How do you cover a surface where aromatic and aliphatic side chains lie beside acidic loops? A binder to FliW, a flagellar assembly factor from Bacillota, faces this problem: nonpolar groups gain by leaving water, while charged ones pay for it.

The target sequence is: MRIQTERFGVLDVPDEAVIRFPQGIPGFPQEKAFVLLPCAEADAFAFLQSIMTPPLAFLLVTPFAFFPDYNAPIHIEQVRHIGIDENNLGEIWTIVTVPDNYHDMTTNLLAPLVINRKKGEAAQVVLEKTNYTTKHRLYPASASTEANGKGGG

The starting minibinder is: SPSIAEKLGNNPKKILKYFNKLEKELKKLDPDNLMVALGNAQLAMAKEYFLRKVKESGDPNYKLPKKDYDRIVKLFEDAEKFIKKYIKKHQ

Computed backbone of the complex, before any changes:
Amino acid sequence: MRIQTERFGVLDVPDEAVIRFPQGIPGFPQEKAFVLLPCAEADAFAFLQSIMTPPLAFLLVTPFAFFPDYNAPIHIEQVRHIGIDENNLGEIWTIVTVPDNYHDMTTNLLAPLVINRKKGEAAQVVLEKTNYTTKHRLYPASASTEANGKGGG
Amino acid sequence: SPSIAEKLGNNPKKILKYFNKLEKELKKLDPDNLMVALGNAQLAMAKEYFLRKVKESGDPNYKLPKKDYDRIVKLFEDAEKFIKKYIKKHQ
Repeated sequence: MRIQTERFGVLDVPDEAVIRFPQGIPGFPQEKAFVLLPCAEADAFAFLQSIMTPPLAFLLVTPFAFFPDYNAPIHIEQVRHIGIDENNLGEIWTIVTVPDNYHDMTTNLLAPLVINRKKGEAAQVVLEKTNYTTKHRLYPASASTEANGKGGG
Repeated sequence: SPSIAEKLGNNPKKILKYFNKLEKELKKLDPDNLMVALGNAQLAMAKEYFLRKVKESGDPNYKLPKKDYDRIVKLFEDAEKFIKKYIKKHQ
């Protein structure tokens, strides 16, 4: 299918790339169909591009790449409607917030996206009984790429 | 010309040197470019993971498992390709 995107222009995407959110994404209940576009420059990231709304895309990250100890205790009842069960666990992605200073970008570990690639369906799930927040920094404290160039302090 | 995988030979000192080289090259690019920022974040995370594994091993010659080494080599290849494409487009 052909889709319009603000970031990527007109794309030809296979039907297998379409991801449906039967319940939408919180804050965007009318946005039910997206395409997951890998980021070749940084393969831990992907864009979840709306099929219907060219300027609307979410930046996603595989949270385990940045937080190896991330534990997402998702109850099966929260994801059964998208075909997730004990025999099909799906993929976990988290939404990235990109502020004006990119060194301050964060990801939402409290409310991951669960994606069933085989069925082409997904849901955003809010974790229970966890200390995760909506703003976990992606840049390590020891990163030397920050604009100030000064050591951690 | 040998591949990155052949040049590094899963040698931890060579791997670290290559991380540092690519970090320096990415740091020269526009910090306000989103793709530069994502590349920097991913490279920094992978370096931190690598350094932790070497420390946990207690072996200064520790060789990464093949899967982890192949992933790091791919990350290096992708970063180099992006840097070259960026420089060509903006210079």

Every structure and effect here comes from computing the interface, not from measurement. Each trial alters the incumbent, the best design so far, and changes always refer to binder residues.

Problem 1. Binder Met45, in helix 3, rests against target Phe66. Would you expect M45A to destabilise the complex?

Solution. No, the complex is predicted to be greatly stabilised, and M45A enters the incumbent. Alanine still reaches Phe66, while binder Tyr49 gains target Pro68 and binder Leu34 leaves target Phe47. A smaller side chain probably lets the helix settle more comfortably.

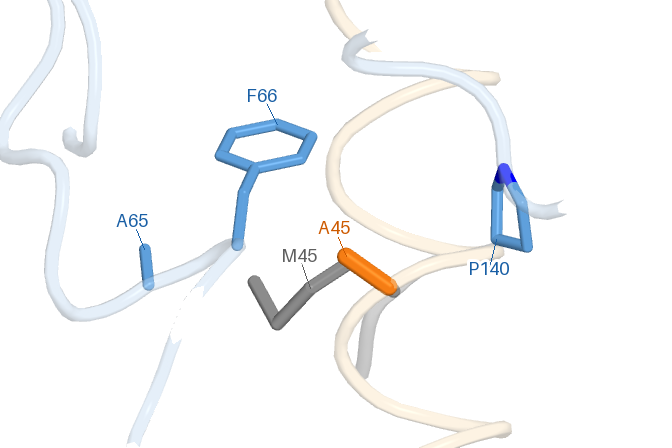
M45A beside target Ala65, Phe66 and Pro140, with the old side chain gray, the new one orange and target residues blue. The close-ups each come from a single predicted structure, whose polar contacts are dashed; the description keeps to bonds found in a majority of the models.

Problem 2. Binder Leu34 (helix 3) touches target Val98 and Tyr102; binder Phe82 (helix 4) grazes target Glu41. Would L34F with F82R disrupt binding?

Solution. No, predicted binding looks undisturbed, and the incumbent stays. The new ring adds target Phe47 and Leu59, and the arginine hydrogen-bonds to the Glu41 backbone, yet these contacts bring no net benefit.

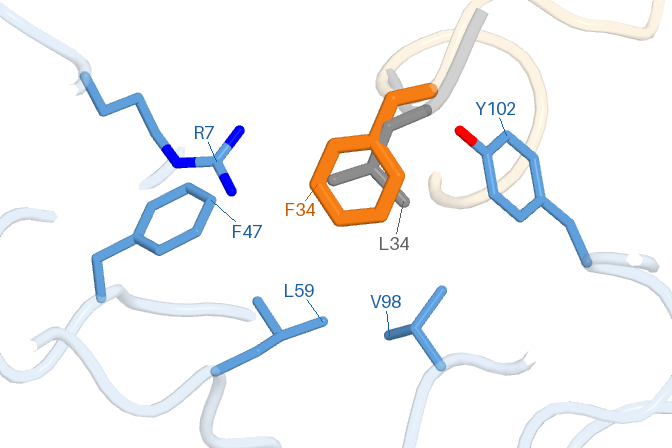
L34F among target Phe47, Leu59, Val98 and Tyr102.

Problem 3. Binder loop residue Asn33 brushes target Tyr102, and binder Glu48 (helix 3) lies against target Pro140. Does N33Q with E48I cost us anything in binding?

Solution. Yes, predicted binding falls. Glutamine stays peripheral, isoleucine scarcely reaches Pro140, and binder Ala44 loses that proline. A looser fit there may be responsible, though neither change is isolated.

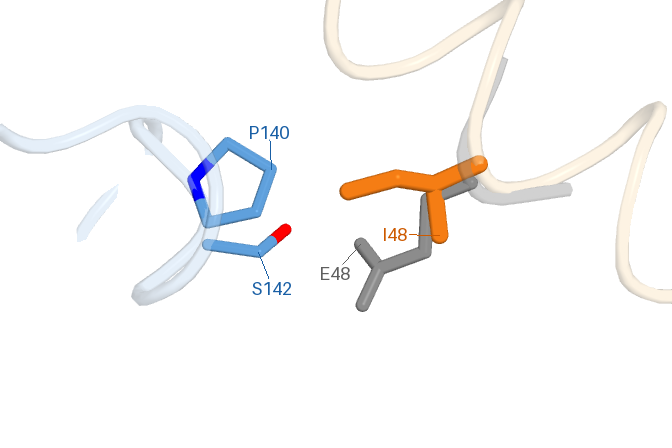
E48I near target Pro140 and Ser142.

Problem 4. Binder Ala45 contacts target Phe66, while binder Asp78 (helix 4) sits near the like charge of target Asp43. Would you expect A45Y with D78A to destabilise the complex?

Solution. Yes, severe destabilisation is predicted. Tyrosine meets target Phe66 and Pro140 and hydrogen-bonds to the former's backbone, but binder Lys74 loses its salt bridge to target Asp43. Renewed bulk at 45 is a plausible cause given trial 1, although D78A may contribute.

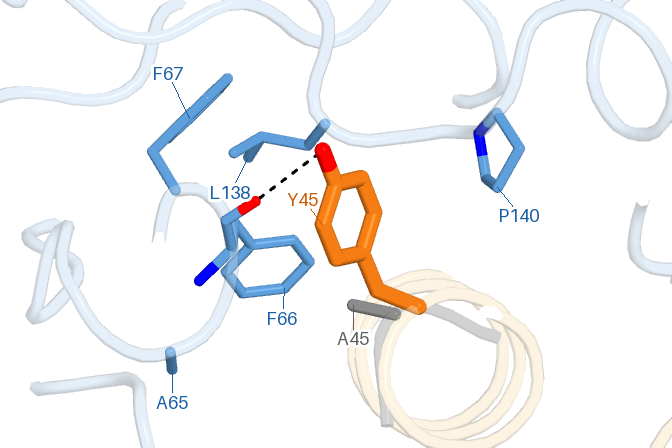
A45Y with target Ala65, Phe66, Leu138 and Pro140.

Problem 5. In helix 3, binder Leu34 meets target Val98 and Tyr102, and binder Met35 meets target Cys39. Would L34F with M35E disrupt binding?

Solution. Yes, modelled binding is badly disrupted. The phenylalanine broadens its contacts, while the new glutamate lies against target Glu41. Since L34F is tolerated in trial 2, suspicion falls on placing an acid beside an acidic loop.

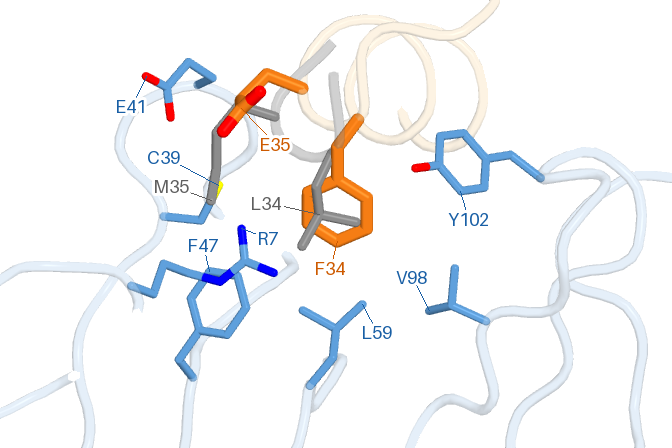
L34F and M35E with target Cys39, Glu41, Phe47 and Tyr102.

Problem 6. Binder Asp78 is close to target Asp43, and binder Phe82 skims target Glu41. Does D78F with F82Y cost us any binding?

Solution. Yes, binding is predicted to weaken. The new rings lean on Asp43 and Glu41 respectively. A repulsion disappears, but perhaps screening carboxylates from water without pairing their charge costs more.

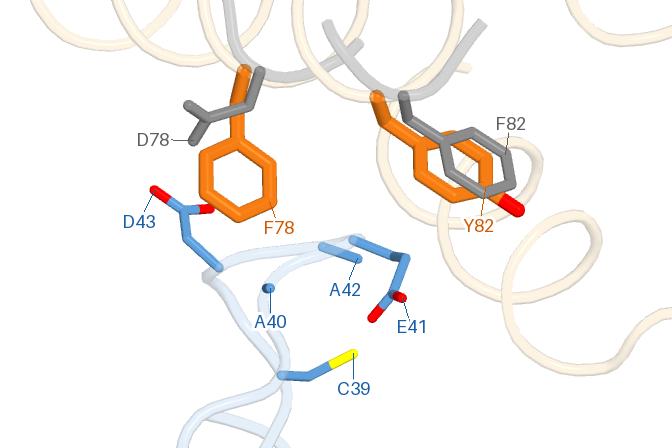
D78F and F82Y along the target loop from Cys39 to Asp43.

Problem 7. Binder Arg52, in helix 3, forms a salt bridge with target Asp69. Would you expect R52M to destabilise the complex?

Solution. No, computed stability stays about the same, and the incumbent is kept. Methionine finds no lasting partner, so the bridge seems dispensable, perhaps because water solvates those charges nearly as well.

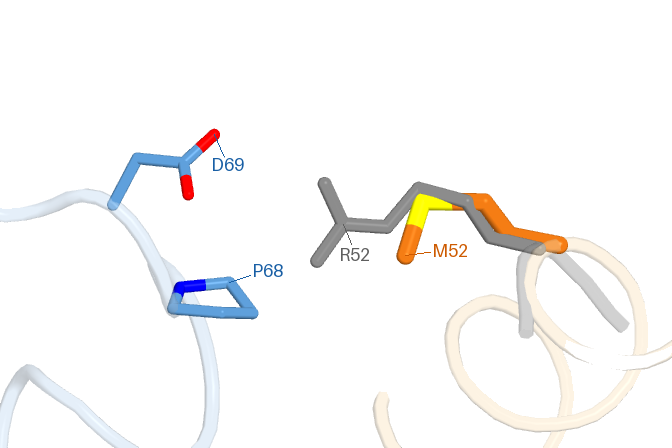
R52M near target Pro68 and Asp69.

Problem 8. Binder Gln42 (helix 3) rests on target Phe66, and binder Asp78 neighbours target Asp43. Would Q42A with D78H disrupt binding?

Solution. Yes, predicted binding drops sharply. Histidine hydrogen-bonds to Asp43, but the alanine only grazes target Phe45 and Phe66. Uncovering these rings may outweigh the new bond, though the histidine could also be unfavourable.

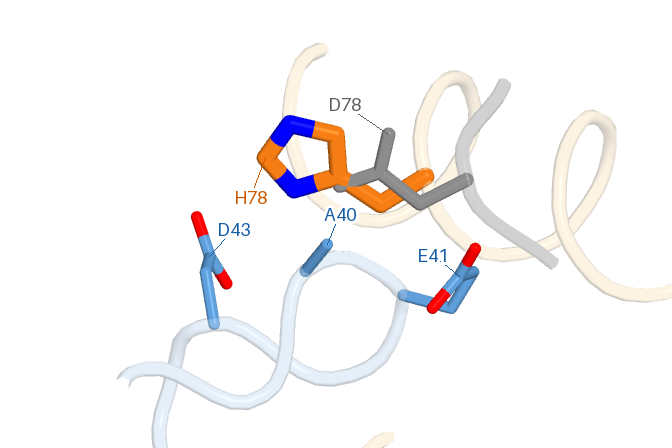
D78H beside target Ala40, Glu41 and Asp43.

Problem 9. Binder Leu34 contacts target Val98 and Tyr102. Binder Ala37 (helix 3) also touches Tyr102, and its backbone hydrogen-bonds to target Tyr139. Does L34V with A37L cost us anything?

Solution. Yes, a large loss of binding is predicted. The binder cannot be placed reliably, so contacts offer no explanation. Leucine might crowd a close approach, and valine generally suits helices poorly.

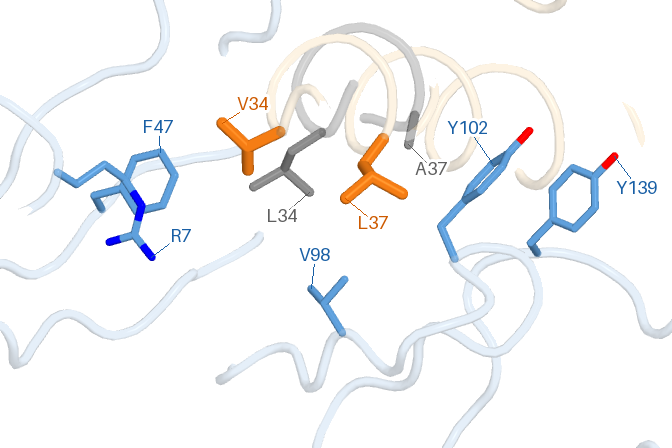
L34V and A37L with target Val98, Tyr102 and Tyr139.

Problem 10. Binder Met35 touches target Cys39, and binder Gln42 touches target Phe66. Would you expect M35Y with Q42W to destabilise the complex?

Solution. No, the complex is predicted to be stabilised, and both changes join the incumbent. Tyrosine spans target Cys39, Ala40 and Phe47. Tryptophan covers target Ala42, Ala44, Phe45, Ala65 and Phe66, hydrogen-bonding to the Ala65 backbone. Burying more nonpolar surface probably helps, with the credit belonging to the pair.

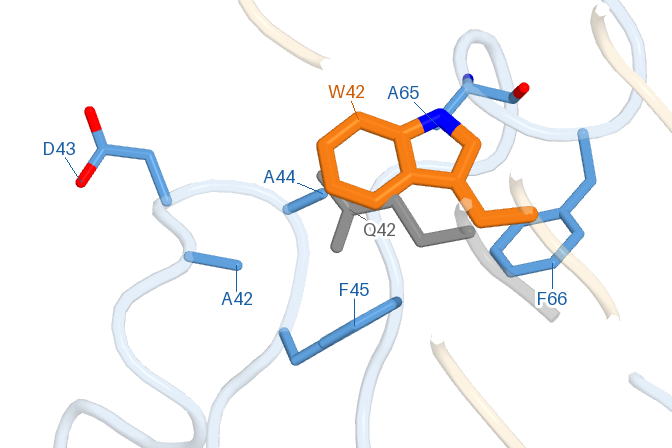
Q42W among target Ala42, Ala44, Phe45, Ala65 and Phe66.

Problem 11. Binder Asn33 lightly contacts target Tyr102, and binder Trp42 fills the patch around target Phe45 and Phe66. Would N33D with W42E disrupt binding?

Solution. Yes, computed binding is severely disrupted. The aspartate remains marginal. Glutamate hydrogen-bonds to the backbone of target Asp43 and Ala44 but gives up the aromatic rings, suggesting that polar bonds replace this packing poorly.

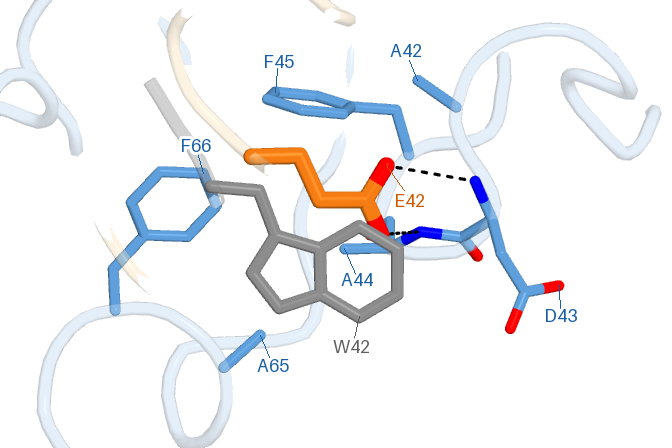
W42E with target Asp43, Ala44, Phe45 and Phe66.

Problem 12. In helix 3, binder Gly39 just reaches target Phe45, and binder Ala41 nestles against target Leu138 and Tyr139. Does G39F with A41F cost us any binding?

Solution. Yes, predicted binding suffers greatly. No dependable arrangement of the complex emerges. At least one ring may lack room, but this trial cannot say which.

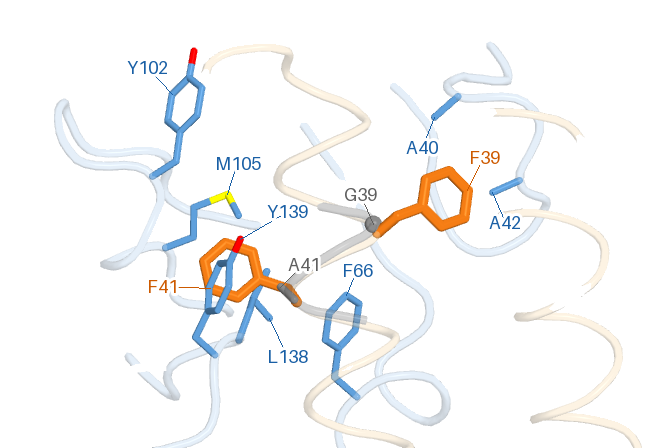
G39F and A41F laid onto the incumbent's pose, near target Ala40, Ala42, Leu138 and Tyr139.

Problem 13. Binder Ala41 sits against target Leu138 and Tyr139, and binder Phe82 now rests on target Ala40. Would you expect A41I with F82Y to destabilise the complex?

Solution. Yes, the modelled complex is much less stable. Isoleucine adds target Phe66 and Met105, and tyrosine shifts to target Glu41. However, binder Leu34 loses target Leu59 and Val98, and binder Ala37 loses its hydrogen bond to target Tyr139. Bulk at 41 may lever the helix away, which would also fit trial 12.

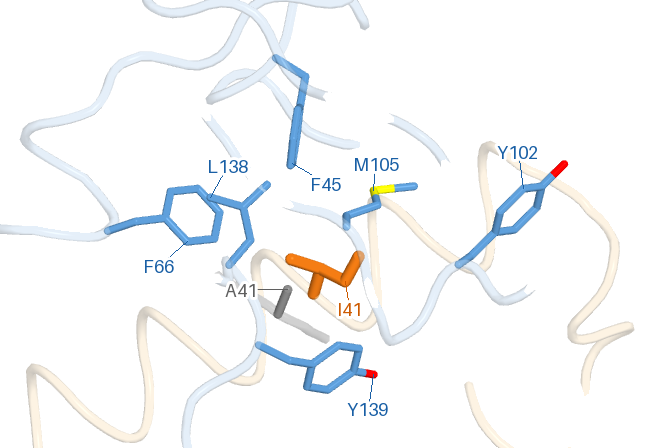
A41I among target Phe66, Met105, Leu138 and Tyr139.

Problem 14. Binder Arg52 pairs with target Asp69, and binder Phe82 contacts target Ala40. Would R52N with F82Q disrupt binding?

Solution. Yes, major disruption is predicted. Asparagine has no stable partner, glutamine merely brushes target Glu41, and binder Leu34 and Ala41 lose target Leu59 and Leu138 respectively. Trial 7 argues against blaming the salt bridge. The lost Ala40 contact or asparagine's low helix propensity may matter more.

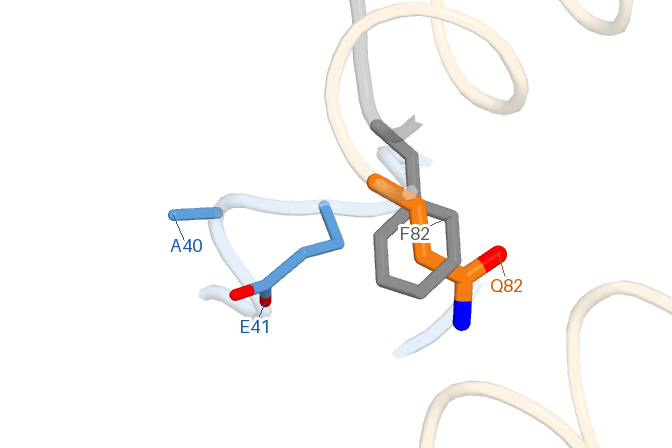
F82Q beside target Ala40 and Glu41.

Problem 15. Binder Gly9, in a loop, makes no persistent target contact, and binder Gly39 skims target Phe45. Does G9A with G39F cost us anything in binding?

Solution. No, the design gains predicted binding and becomes the incumbent. Phenylalanine lies across target Ala40, Ala42 and Phe45, while the new alanine stays off the interface. The added packing is a likely reason, though G9A could help indirectly. This also points to A41F as the difficulty in trial 12.

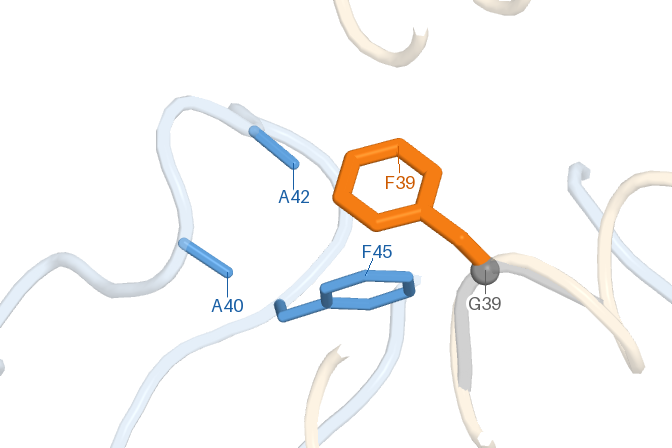
G39F with target Ala40, Ala42 and Phe45.

Problem 16. Binder Tyr49, in helix 3, leans on target Pro68. Would you expect Y49F to destabilise the complex?

Solution. No, predicted stability is essentially unchanged, and the incumbent keeps tyrosine. Phenylalanine preserves the proline contact, so the hydroxyl appears to add little.

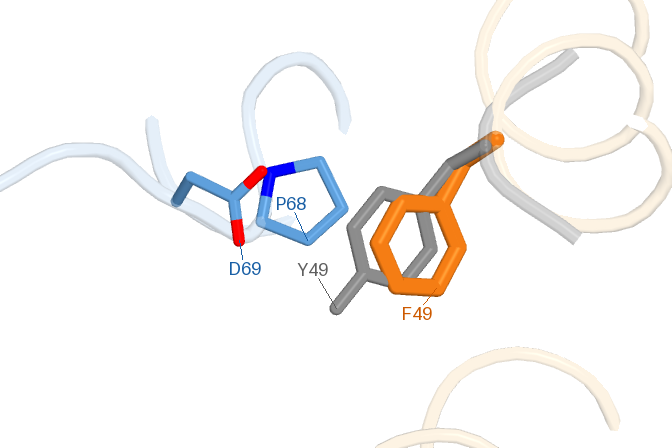
Y49F near target Pro68 and Asp69.

Problem 17. Binder Phe39 covers target Ala40, Ala42 and Phe45. Would F39M disrupt binding?

Solution. No, modelled binding looks undisturbed, and the incumbent stands. Methionine retains only Phe45, suggesting that a nonpolar side chain reaching this ring is enough.

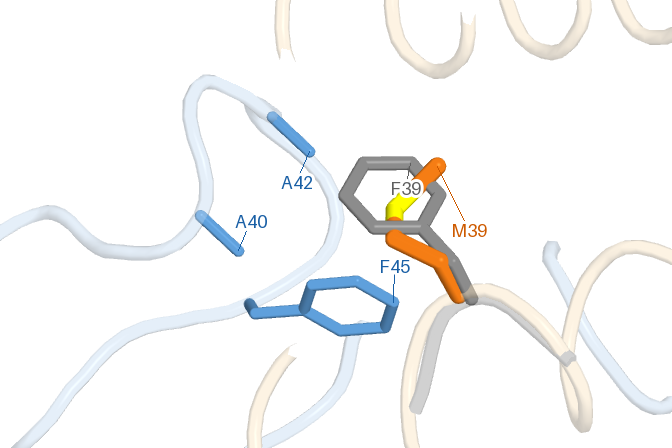
F39M beside target Ala40, Ala42 and Phe45.

Problem 18. Binder Phe39 occupies that same patch, and binder Phe82 also touches target Ala40. Does F39D with F82V cost us any binding?

Solution. Yes, a steep loss is predicted. Aspartate hardly reaches target Glu41 and Ala42, valine moves to Glu41, and binder Leu34 loses target Leu59 and Val98. Trading a hydrophobic contact for an acid near an acidic loop probably hurts, though F82V may share the blame.

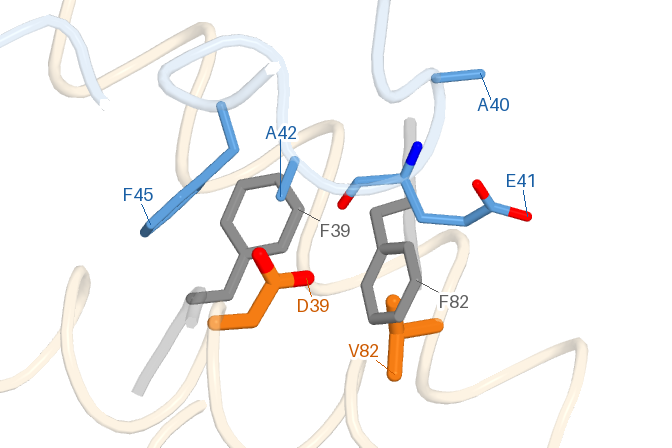
F39D and F82V with target Ala40, Glu41, Ala42 and Phe45.

The best design overall comes from trial 15 and carries G9A, M35Y, G39F, Q42W and M45A. It is predicted to bind far better than the start, with a confidently modelled interface.

Its sequence is: SPSIAEKLANNPKKILKYFNKLEKELKKLDPDNLYVALFNAWLAAAKEYFLRKVKESGDPNYKLPKKDYDRIVKLFEDAEKFIKKYIKKHQ

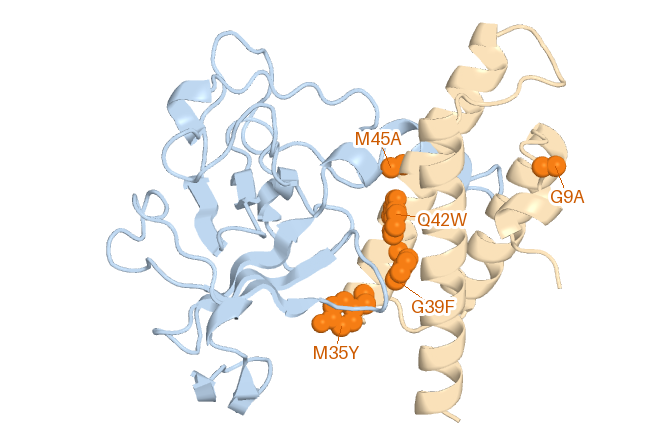
The final complex, with the target pale blue, the binder pale orange and side chains that differ from the start as orange spheres.

The predictions favour a binder whose helix 3 carries the interface with a mix of large and small nonpolar side chains. Binder Leu34 and Leu38 meet the surface around target Leu59. Tyrosine at binder position 35 and tryptophan at 42, favoured together, cover target Phe47, Phe45 and Phe66, while phenylalanine or methionine serves at 39. Alanine is preferred at binder position 45, and probably at 37 and 41, where the evidence comes from paired changes.

At the edge, binder position 49 accepts either ring tried, and the salt bridge from binder Arg52 looks optional. Helix 4 lines the acidic loop, with binder Phe82 on target Ala40 and binder Lys74 and Lys85 pairing with target Asp43 and Glu41, although no trial changes those lysines. The predictions discourage bulk at the close-fitting alanines and acids at binder positions 35, 39 and 42, and they give no reason to prize an extra hydrogen bond won at the expense of nonpolar fit.